The target is a DUF4440 domain-containing protein from the Terrabacteria group.

Target sequence: MSKHTELQIIEIEERLRQAMLKSDLAELDALIAPELIFTGYLGQLVSKEQDLDMHRSGAIAIQSIMPSERQIQLNDGFSIVSVRMYMSSSYQGTQMEGNFRFTRVWAVSSVGLLQIVAGHVGMVAS

Starting nanobody, numbered sequentially along the chain: EVQLVESGGGLVQPGGSLRLSCAASGFTFRVSVMGWFRQAPGQEREFVALIDWRDGKTDYEDSAKGRFTISRDNAKNTVYLQMNSLKPEDTGVYFCAALVRKRGSKRAQEYWGQGTQVTVSS

Structure prediction before any mutation:
Amino acid sequence: MSKHTELQIIEIEERLRQAMLKSDLAELDALIAPELIFTGYLGQLVSKEQDLDMHRSGAIAIQSIMPSERQIQLNDGFSIVSVRMYMSSSYQGTQMEGNFRFTRVWAVSSVGLLQIVAGHVGMVAS
Amino acid sequence: EVQLVESGGGLVQPGGSLRLSCAASGFTFRVSVMGWFRQAPGQEREFVALIDWRDGKTDYEDSAKGRFTISRDNAKNTVYLQMNSLKPEDTGVYFCAALVRKRGSKRAQEYWGQGTQVTVSS
Repeated sequence: MSKHTELQIIEIEERLRQAMLKSDLAELDALIAPELIFTGYLGQLVSKEQDLDMHRSGAIAIQSIMPSERQIQLNDGFSIVSVRMYMSSSYQGTQMEGNFRFTRVWAVSSVGLLQIVAGHVGMVAS
Repeated sequence: EVQLVESGGGLVQPGGSLRLSCAASGFTFRVSVMGWFRQAPGQEREFVALIDWRDGKTDYEDSAKGRFTISRDNAKNTVYLQMNSLKPEDTGVYFCAALVRKRGSKRAQEYWGQGTQVTVSS
């Protein structure tokens, strides 16, 4: 049984934040499970490949991510994170700013790494 | 509800030292992790140092290693950051953060202080 601490989850969450800010494809590939189930804020499904493609093409560029209100629940075999993120980003040249809440599930994936296996992002009314 | 109160910020010359402290208070809680983040004007808030409350393991961002020391006083729920050899690049608002479990909960929740200003100028 693999056990992770809250500190380890905080550390991997920071790796993810940096990877998103830098559009670091190698880090994103290492952090996202191939079996990812992710739901975007419009209700759309986003696969690992689609997420990587957005960063690769420059279709999304993130200038800042300010996390707050993080909750971490450690469970047997997986961990759940809820975190509010104030994000500044551009999509194909259109600048956006806003608050979002991400729920992420971290688990040892089919490839044997601690990775995001599921997630959902919703908009936060300001 | 848990509250975090920072102190120890100020203005220092390059090469100087400061000691930050942050006390967590509230009703019926256990600290899981505490530490420090900083934010310079126009920049993102950045990780500085964290300490695991149970075993004392520490983690530092690269530029802080060798210059900053995080420590804790478990009895007072207080975390400290000793900052030596300060550089102008260290200028920013330093925030205390804590990940706290309430009684009987598997869920740890994040709390933040209001921040304390550190200014390093020649």

All structures and binding outcomes here are computed predictions, plausible but not measured.

## Mutant 1: V33N/K102P

Binder V33, in CDR1, rests against target helix residues E6, L7 and I10, while K102 in CDR3 has no stable contact. Does V33N/K102P damage the interface?

Yes, predicted binding suffers greatly, and the model cannot place the binder reliably. A polar asparagine probably suits this greasy patch poorly, though the proline may also distort CDR3. The starting sequence remains the working design.

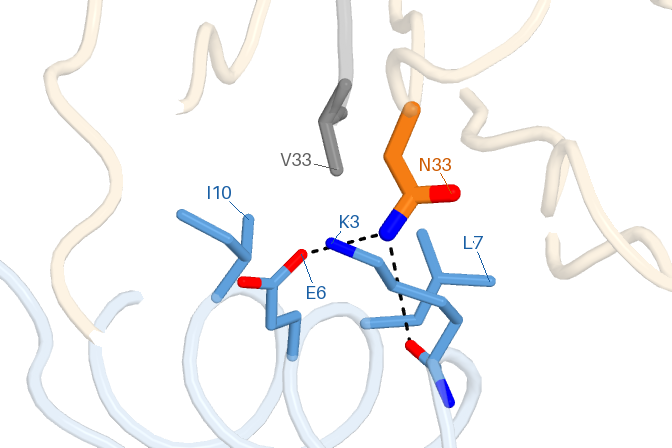
V33N beside target E6, L7 and I10, with the old side chain gray, the new one orange and target residues blue. Here and below, any dashes link polar atoms that lie close in one sampled model; the text follows the consensus of the predictions, so the two can differ.

## Mutant 2: L99D/Q109S

In the binder's CDR3, L99 touches target E6 and I72, and Q109 touches target Q71. What is the binding outcome of L99D/Q109S?

A large predicted reduction, with no dependable pose. Burying aspartate near the target's acidic E6 is a plausible cause, but the serine may contribute.

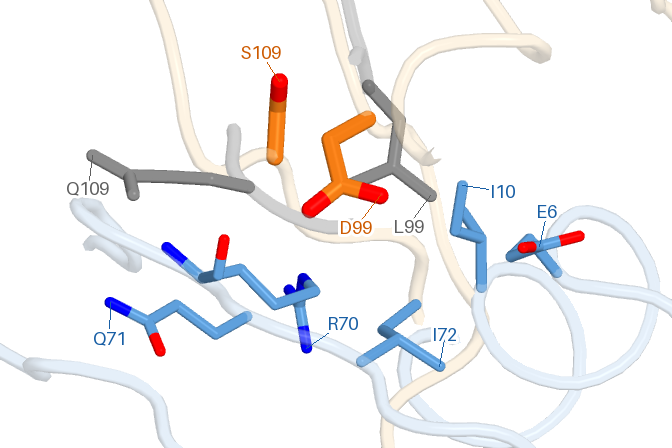
L99D/Q109S overlaid on the earlier pose, near target E6, I10, Q71 and I72.

## Mutant 3: V33F/D59N

Binder V33 meets target E6, L7 and I10, and D59 in CDR2 lies against the target's similarly charged E11. Is V33F/D59N a downgrade from the working design?

Yes, a steep predicted downgrade that leaves the binder's placement uncertain. Removing a charge repulsion ought to help, so suspicion falls on the bulky phenylalanine, although neither edit is tested alone.

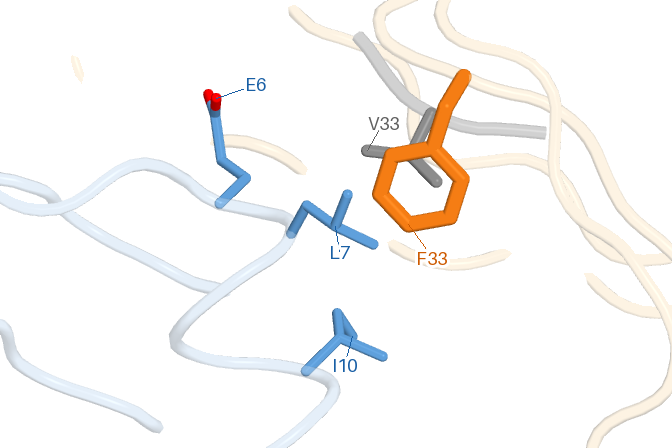
V33F beside target E6, L7 and I10.

## Mutant 4: E110L

Binder E110, in CDR3, forms a salt bridge with target R70 and hydrogen bonds to the backbone of target E69 and R70. Is complex formation favoured or disfavoured by E110L?

Disfavoured, the model predicts. Leucine still leans on R70 and keeps the bond between their backbones. The loss likely comes from the missing carboxylate, which supplies both the salt bridge and the side-chain hydrogen bonds.

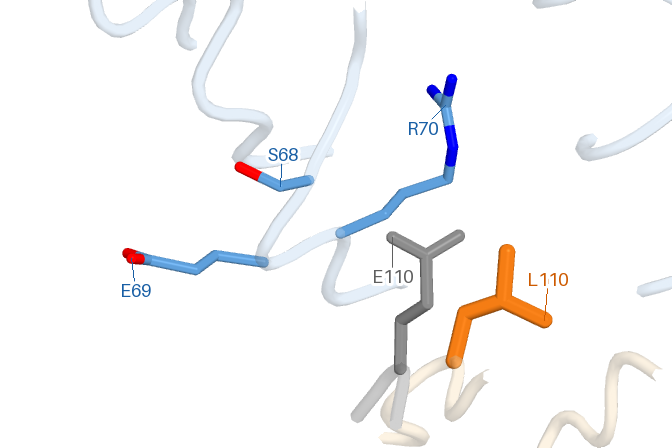
E110L beside target S68, E69 and R70.

## Mutant 5: R101H

Binder R101, in CDR3, makes a salt bridge with target E6. Does R101H weaken or strengthen the binder's grip?

It strengthens the predicted grip and enters the working design. Histidine hydrogen bonds to E6. Elsewhere, binder K106 settles against target N75, and binder E110 loses its bond to target E69. A shorter, less flexible side chain may hold E6 at a lower cost in lost motion.

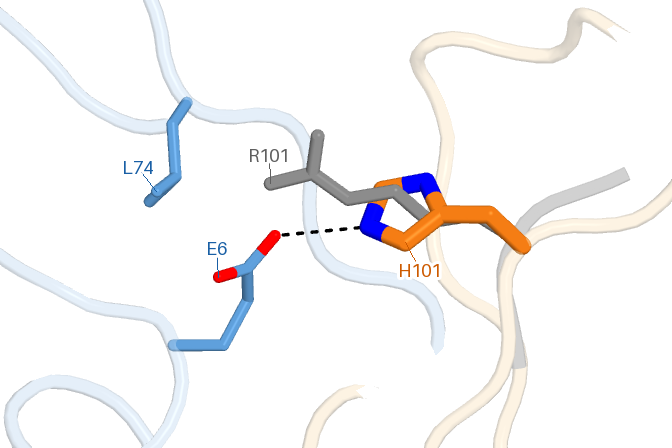
R101H beside target E6 and L74.

## Mutant 6: L99R/A108Q

Binder L99 now nestles among target E6, I10 and I72, while A108 in CDR3 pairs its backbone with that of I72. Does L99R/A108Q harm the interface?

Yes, modelled binding suffers badly, and no clear pose emerges. Arginine probably brings charge into a largely nonpolar site, and glutamine may crowd the backbone pairing.

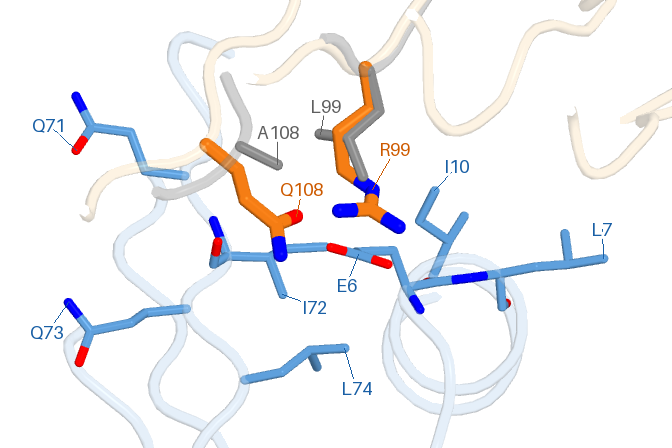
L99R/A108Q overlaid on the earlier pose, near target E6, I10 and I72.

## Mutant 7: V33A

Binder V33 covers target E6, L7 and I10. What does V33A do to binding?

It causes a large predicted reduction. Alanine makes no lasting contact, and although binder H101 and A108 now press against target E6, they do not compensate. This single edit shows that valine matters in the model, presumably because its branched side chain fills a space alanine cannot.

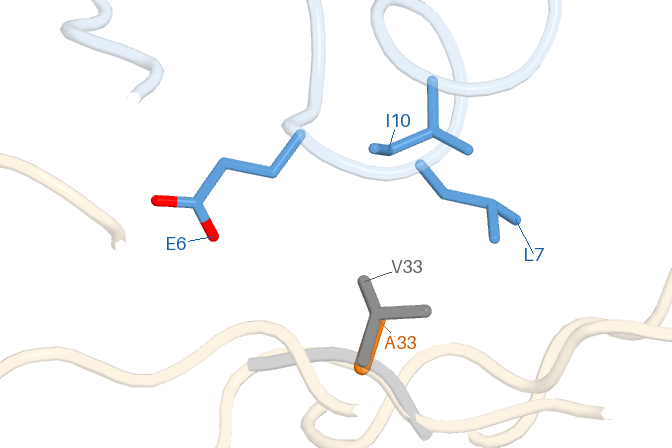
V33A beside target E6, L7 and I10.

## Mutant 8: Q109L

Binder Q109 lies against Q71 on a target strand. Should Q109L count as a downgrade?

No, it is predicted to be a lateral move, and the working design keeps glutamine. Leucine also rests on Q71, suggesting that this contact needs no amide. Binder E110 regains its bond to target E69, while binder R45 loses its bond to target R17 and binder K106 eases off target N75.

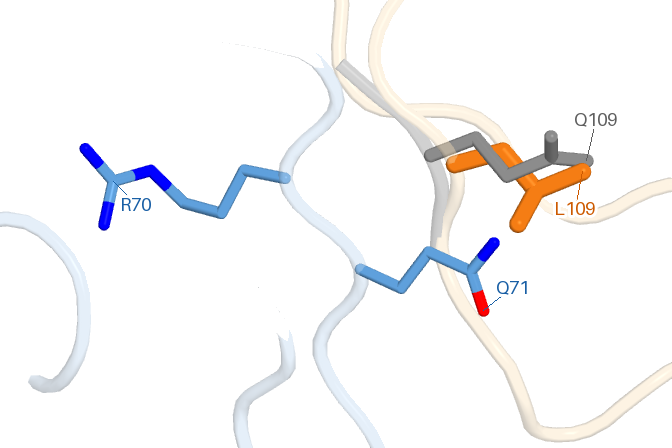
Q109L beside target R70 and Q71.

## Mutant 9: V33L/K106L

Binder V33 sits on the target helix, and K106 in CDR3 touches target Q73 and hydrogen bonds to N75. Does V33L/K106L favour or disfavour the complex?

It strongly disfavours the modelled complex, whose arrangement becomes uncertain. Leucine cannot replace lysine's side-chain hydrogen bond, and at position 33 its shape may fit poorly despite similar chemistry. Either edit could be responsible.

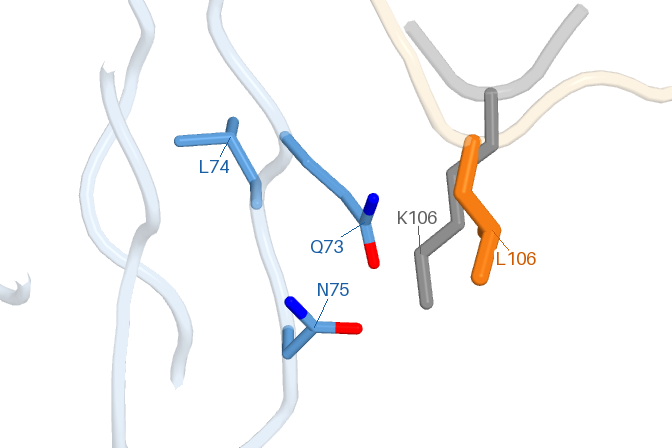
K106L beside target Q73, L74 and N75.

## Mutant 10: V33A/Q109D

Binder V33 contacts target E6, L7 and I10, and binder Q109 contacts target Q71. Does V33A/Q109D loosen or tighten the grip?

It loosens the predicted grip considerably. Alanine again falls short of the helix, and aspartate only grazes target R70 and Q71. Binder S32 and R107 lose hydrogen bonds to target E6 and Q71, respectively. V33A is already very costly alone, so the aspartate's share is unclear.

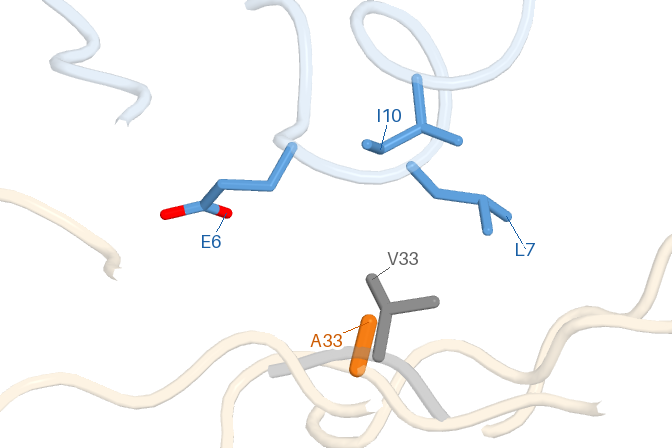
V33A with target E6, L7 and I10.

## Mutant 11: K57G/L99W

Binder K57, in CDR2, just brushes target L7, while binder L99 touches target E6, I10 and I72. Does K57G/L99W damage the interface?

No, predicted binding benefits, and both edits carry forward. Glycine remains marginal, and tryptophan rests on target I10. Binder L50, R107 and A108 gain contacts with target I10, Q73 and E6, respectively. The broad ring may seat the binder better on the helix, though glycine could also help by relaxing CDR2.

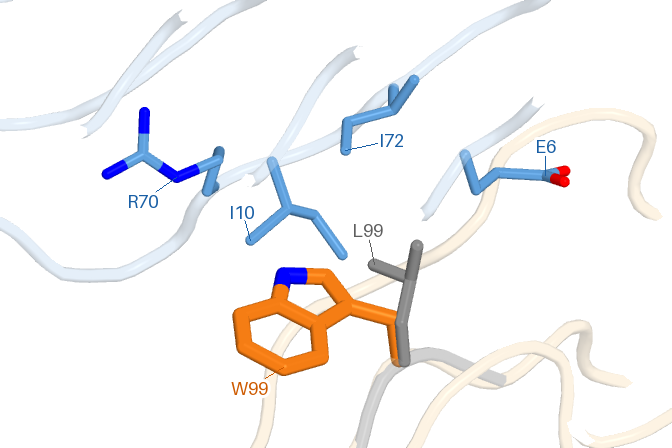
L99W among target E6, I10, R70 and I72.

## Mutant 12: R103P/Q109L

In the binder's CDR3, R103 has no consistent partner and Q109 touches target Q71. What is the binding outcome of R103P/Q109L?

A predicted improvement, so both edits join the working design. Proline makes no regular contact, leucine stays on Q71, and binder R107 loses its packing there, none of which explains the gain. Proline may stiffen the loop, but Q109L was neutral only in an earlier background, so the credit remains uncertain.

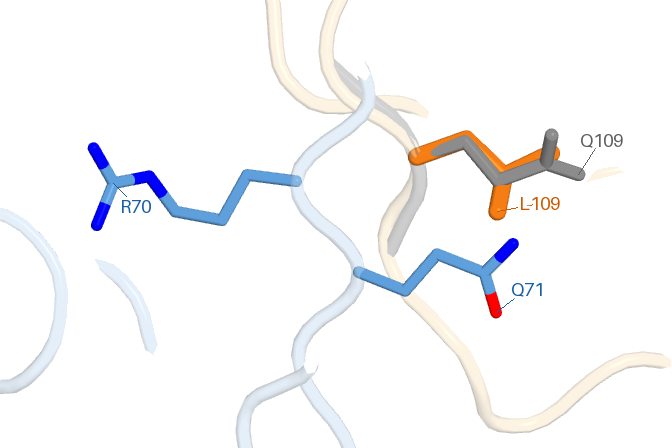
Q109L with target R70 and Q71.

## Mutant 13: L50I/W99M

Binder L50, in CDR2, lies against target L7 and I10, and binder W99 also meets I10. Is L50I/W99M a step down from the working design?

Yes, a large one in the prediction. Isoleucine keeps both partners and methionine reaches target I10 and I72, but binder F47 loses touch with target E14. Binder E110 even gains hydrogen bonds, so the contacts explain little. The exact shape of these hydrophobic side chains may matter.

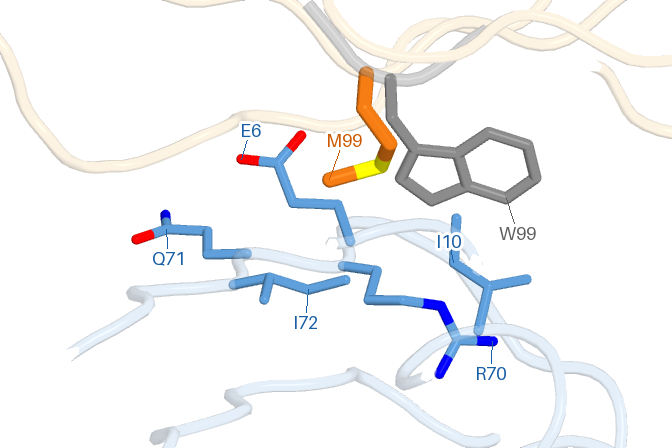
W99M among target E6, I10, R70 and I72.

## Mutant 14: L109N/E110W

Binder L109 touches target Q71, and binder E110 holds target R70 through a salt bridge and a backbone bond. Is complex formation favoured or disfavoured by L109N/E110W?

Heavily disfavoured in the model, with no trustworthy pose. As with E110L, the acid is removed, and tryptophan's bulk or the shorter asparagine may add to the cost.

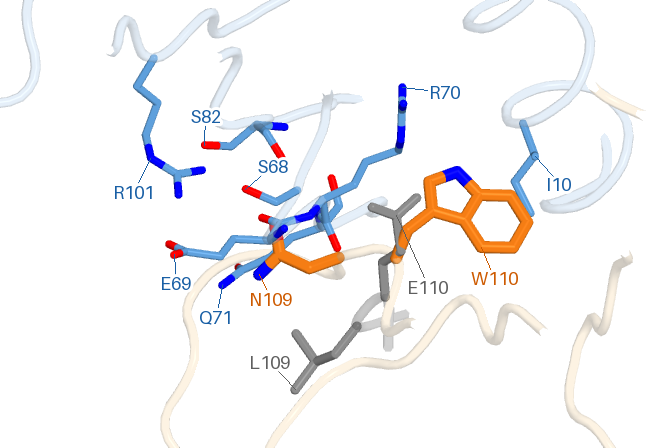
L109N/E110W overlaid on the earlier pose, near target E69, R70 and Q71.

## Mutant 15: V33Y/H101R

Binder V33 fits against target E6, L7 and I10, and binder H101 hydrogen bonds to E6. Does V33Y/H101R weaken or strengthen the grip?

It sharply weakens the expected grip, and the binder finds no settled position. Restoring arginine undoes an earlier gain, but the starting design docks with it, so crowding by tyrosine is the likelier main cause.

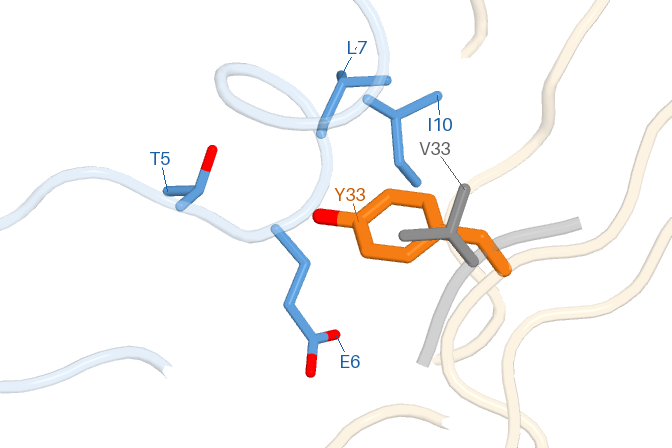
V33Y beside target T5, E6, L7 and I10.

## Mutant 16: R107S/A108N

In the binder's CDR3, R107 hydrogen bonds to target Q71, while A108 touches target E6 and pairs with the backbone of target I72. Does R107S/A108N hurt the interface?

Yes, predicted binding suffers greatly. Asparagine keeps the backbone pairing and hydrogen bonds to E6, but serine only skims target Q71, I72 and Q73. Losing arginine's reach, or squeezing asparagine into alanine's space, may outweigh the new bond.

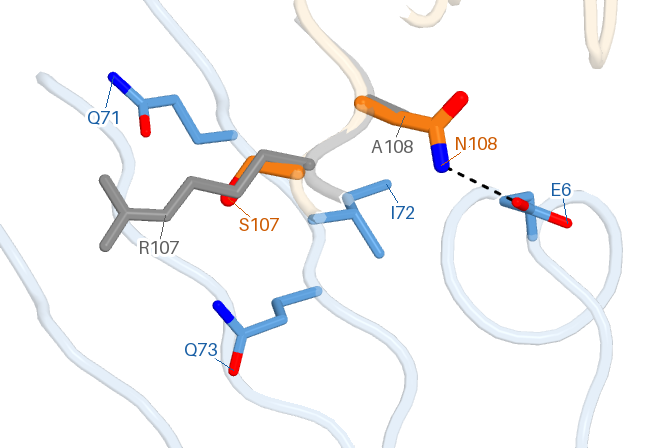
R107S/A108N beside target E6, Q71, I72 and Q73.

## What this target wants

The best design is mutant 12, which carries K57G/L99W/R101H/R103P/Q109L. It is predicted to bind far better than the start, with a confidently modelled interface.

Final sequence: EVQLVESGGGLVQPGGSLRLSCAASGFTFRVSVMGWFRQAPGQEREFVALIDWRDGGTDYEDSAKGRFTISRDNAKNTVYLQMNSLKPEDTGVYFCAAWVHKPGSKRALEYWGQGTQVTVSS

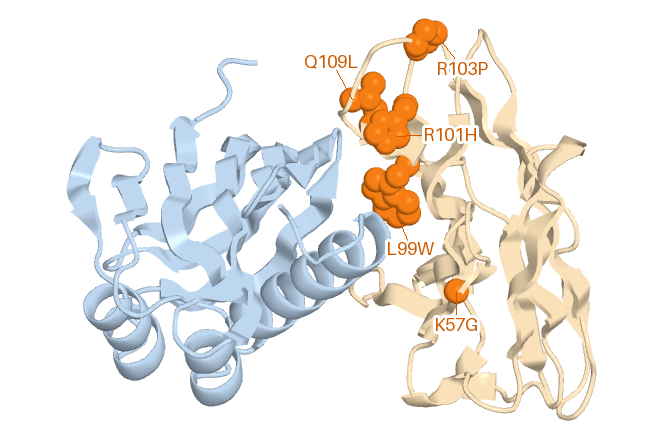
The final complex, with the target pale blue, the binder pale orange and side chains that differ from the start as orange spheres.

The predictions favour closely fitted hydrophobic cover for target L7 and I10, supplied by binder V33, L50 and W99. Beside this patch, binder S32 and H101 hydrogen bond to target E6, with histidine preferred over arginine.

Along target R70 to N75, they favour CDR3 backbone pairing through A108 and E110, an acid at binder position 110 facing target R70, and the long, hydrogen-bonding binder residues K106 and R107. Binder position 109 accepts glutamine or leucine. Framework E44 adds a salt bridge to target R17, though no mutant tests it.

The clearest things to avoid are shrinking binder V33 and removing the acid of binder E110, since each lowers predicted binding alone. Larger or polar residues at binder position 33, charge at 99 and larger residues at 108 also look unfavourable, though that evidence comes only from paired edits.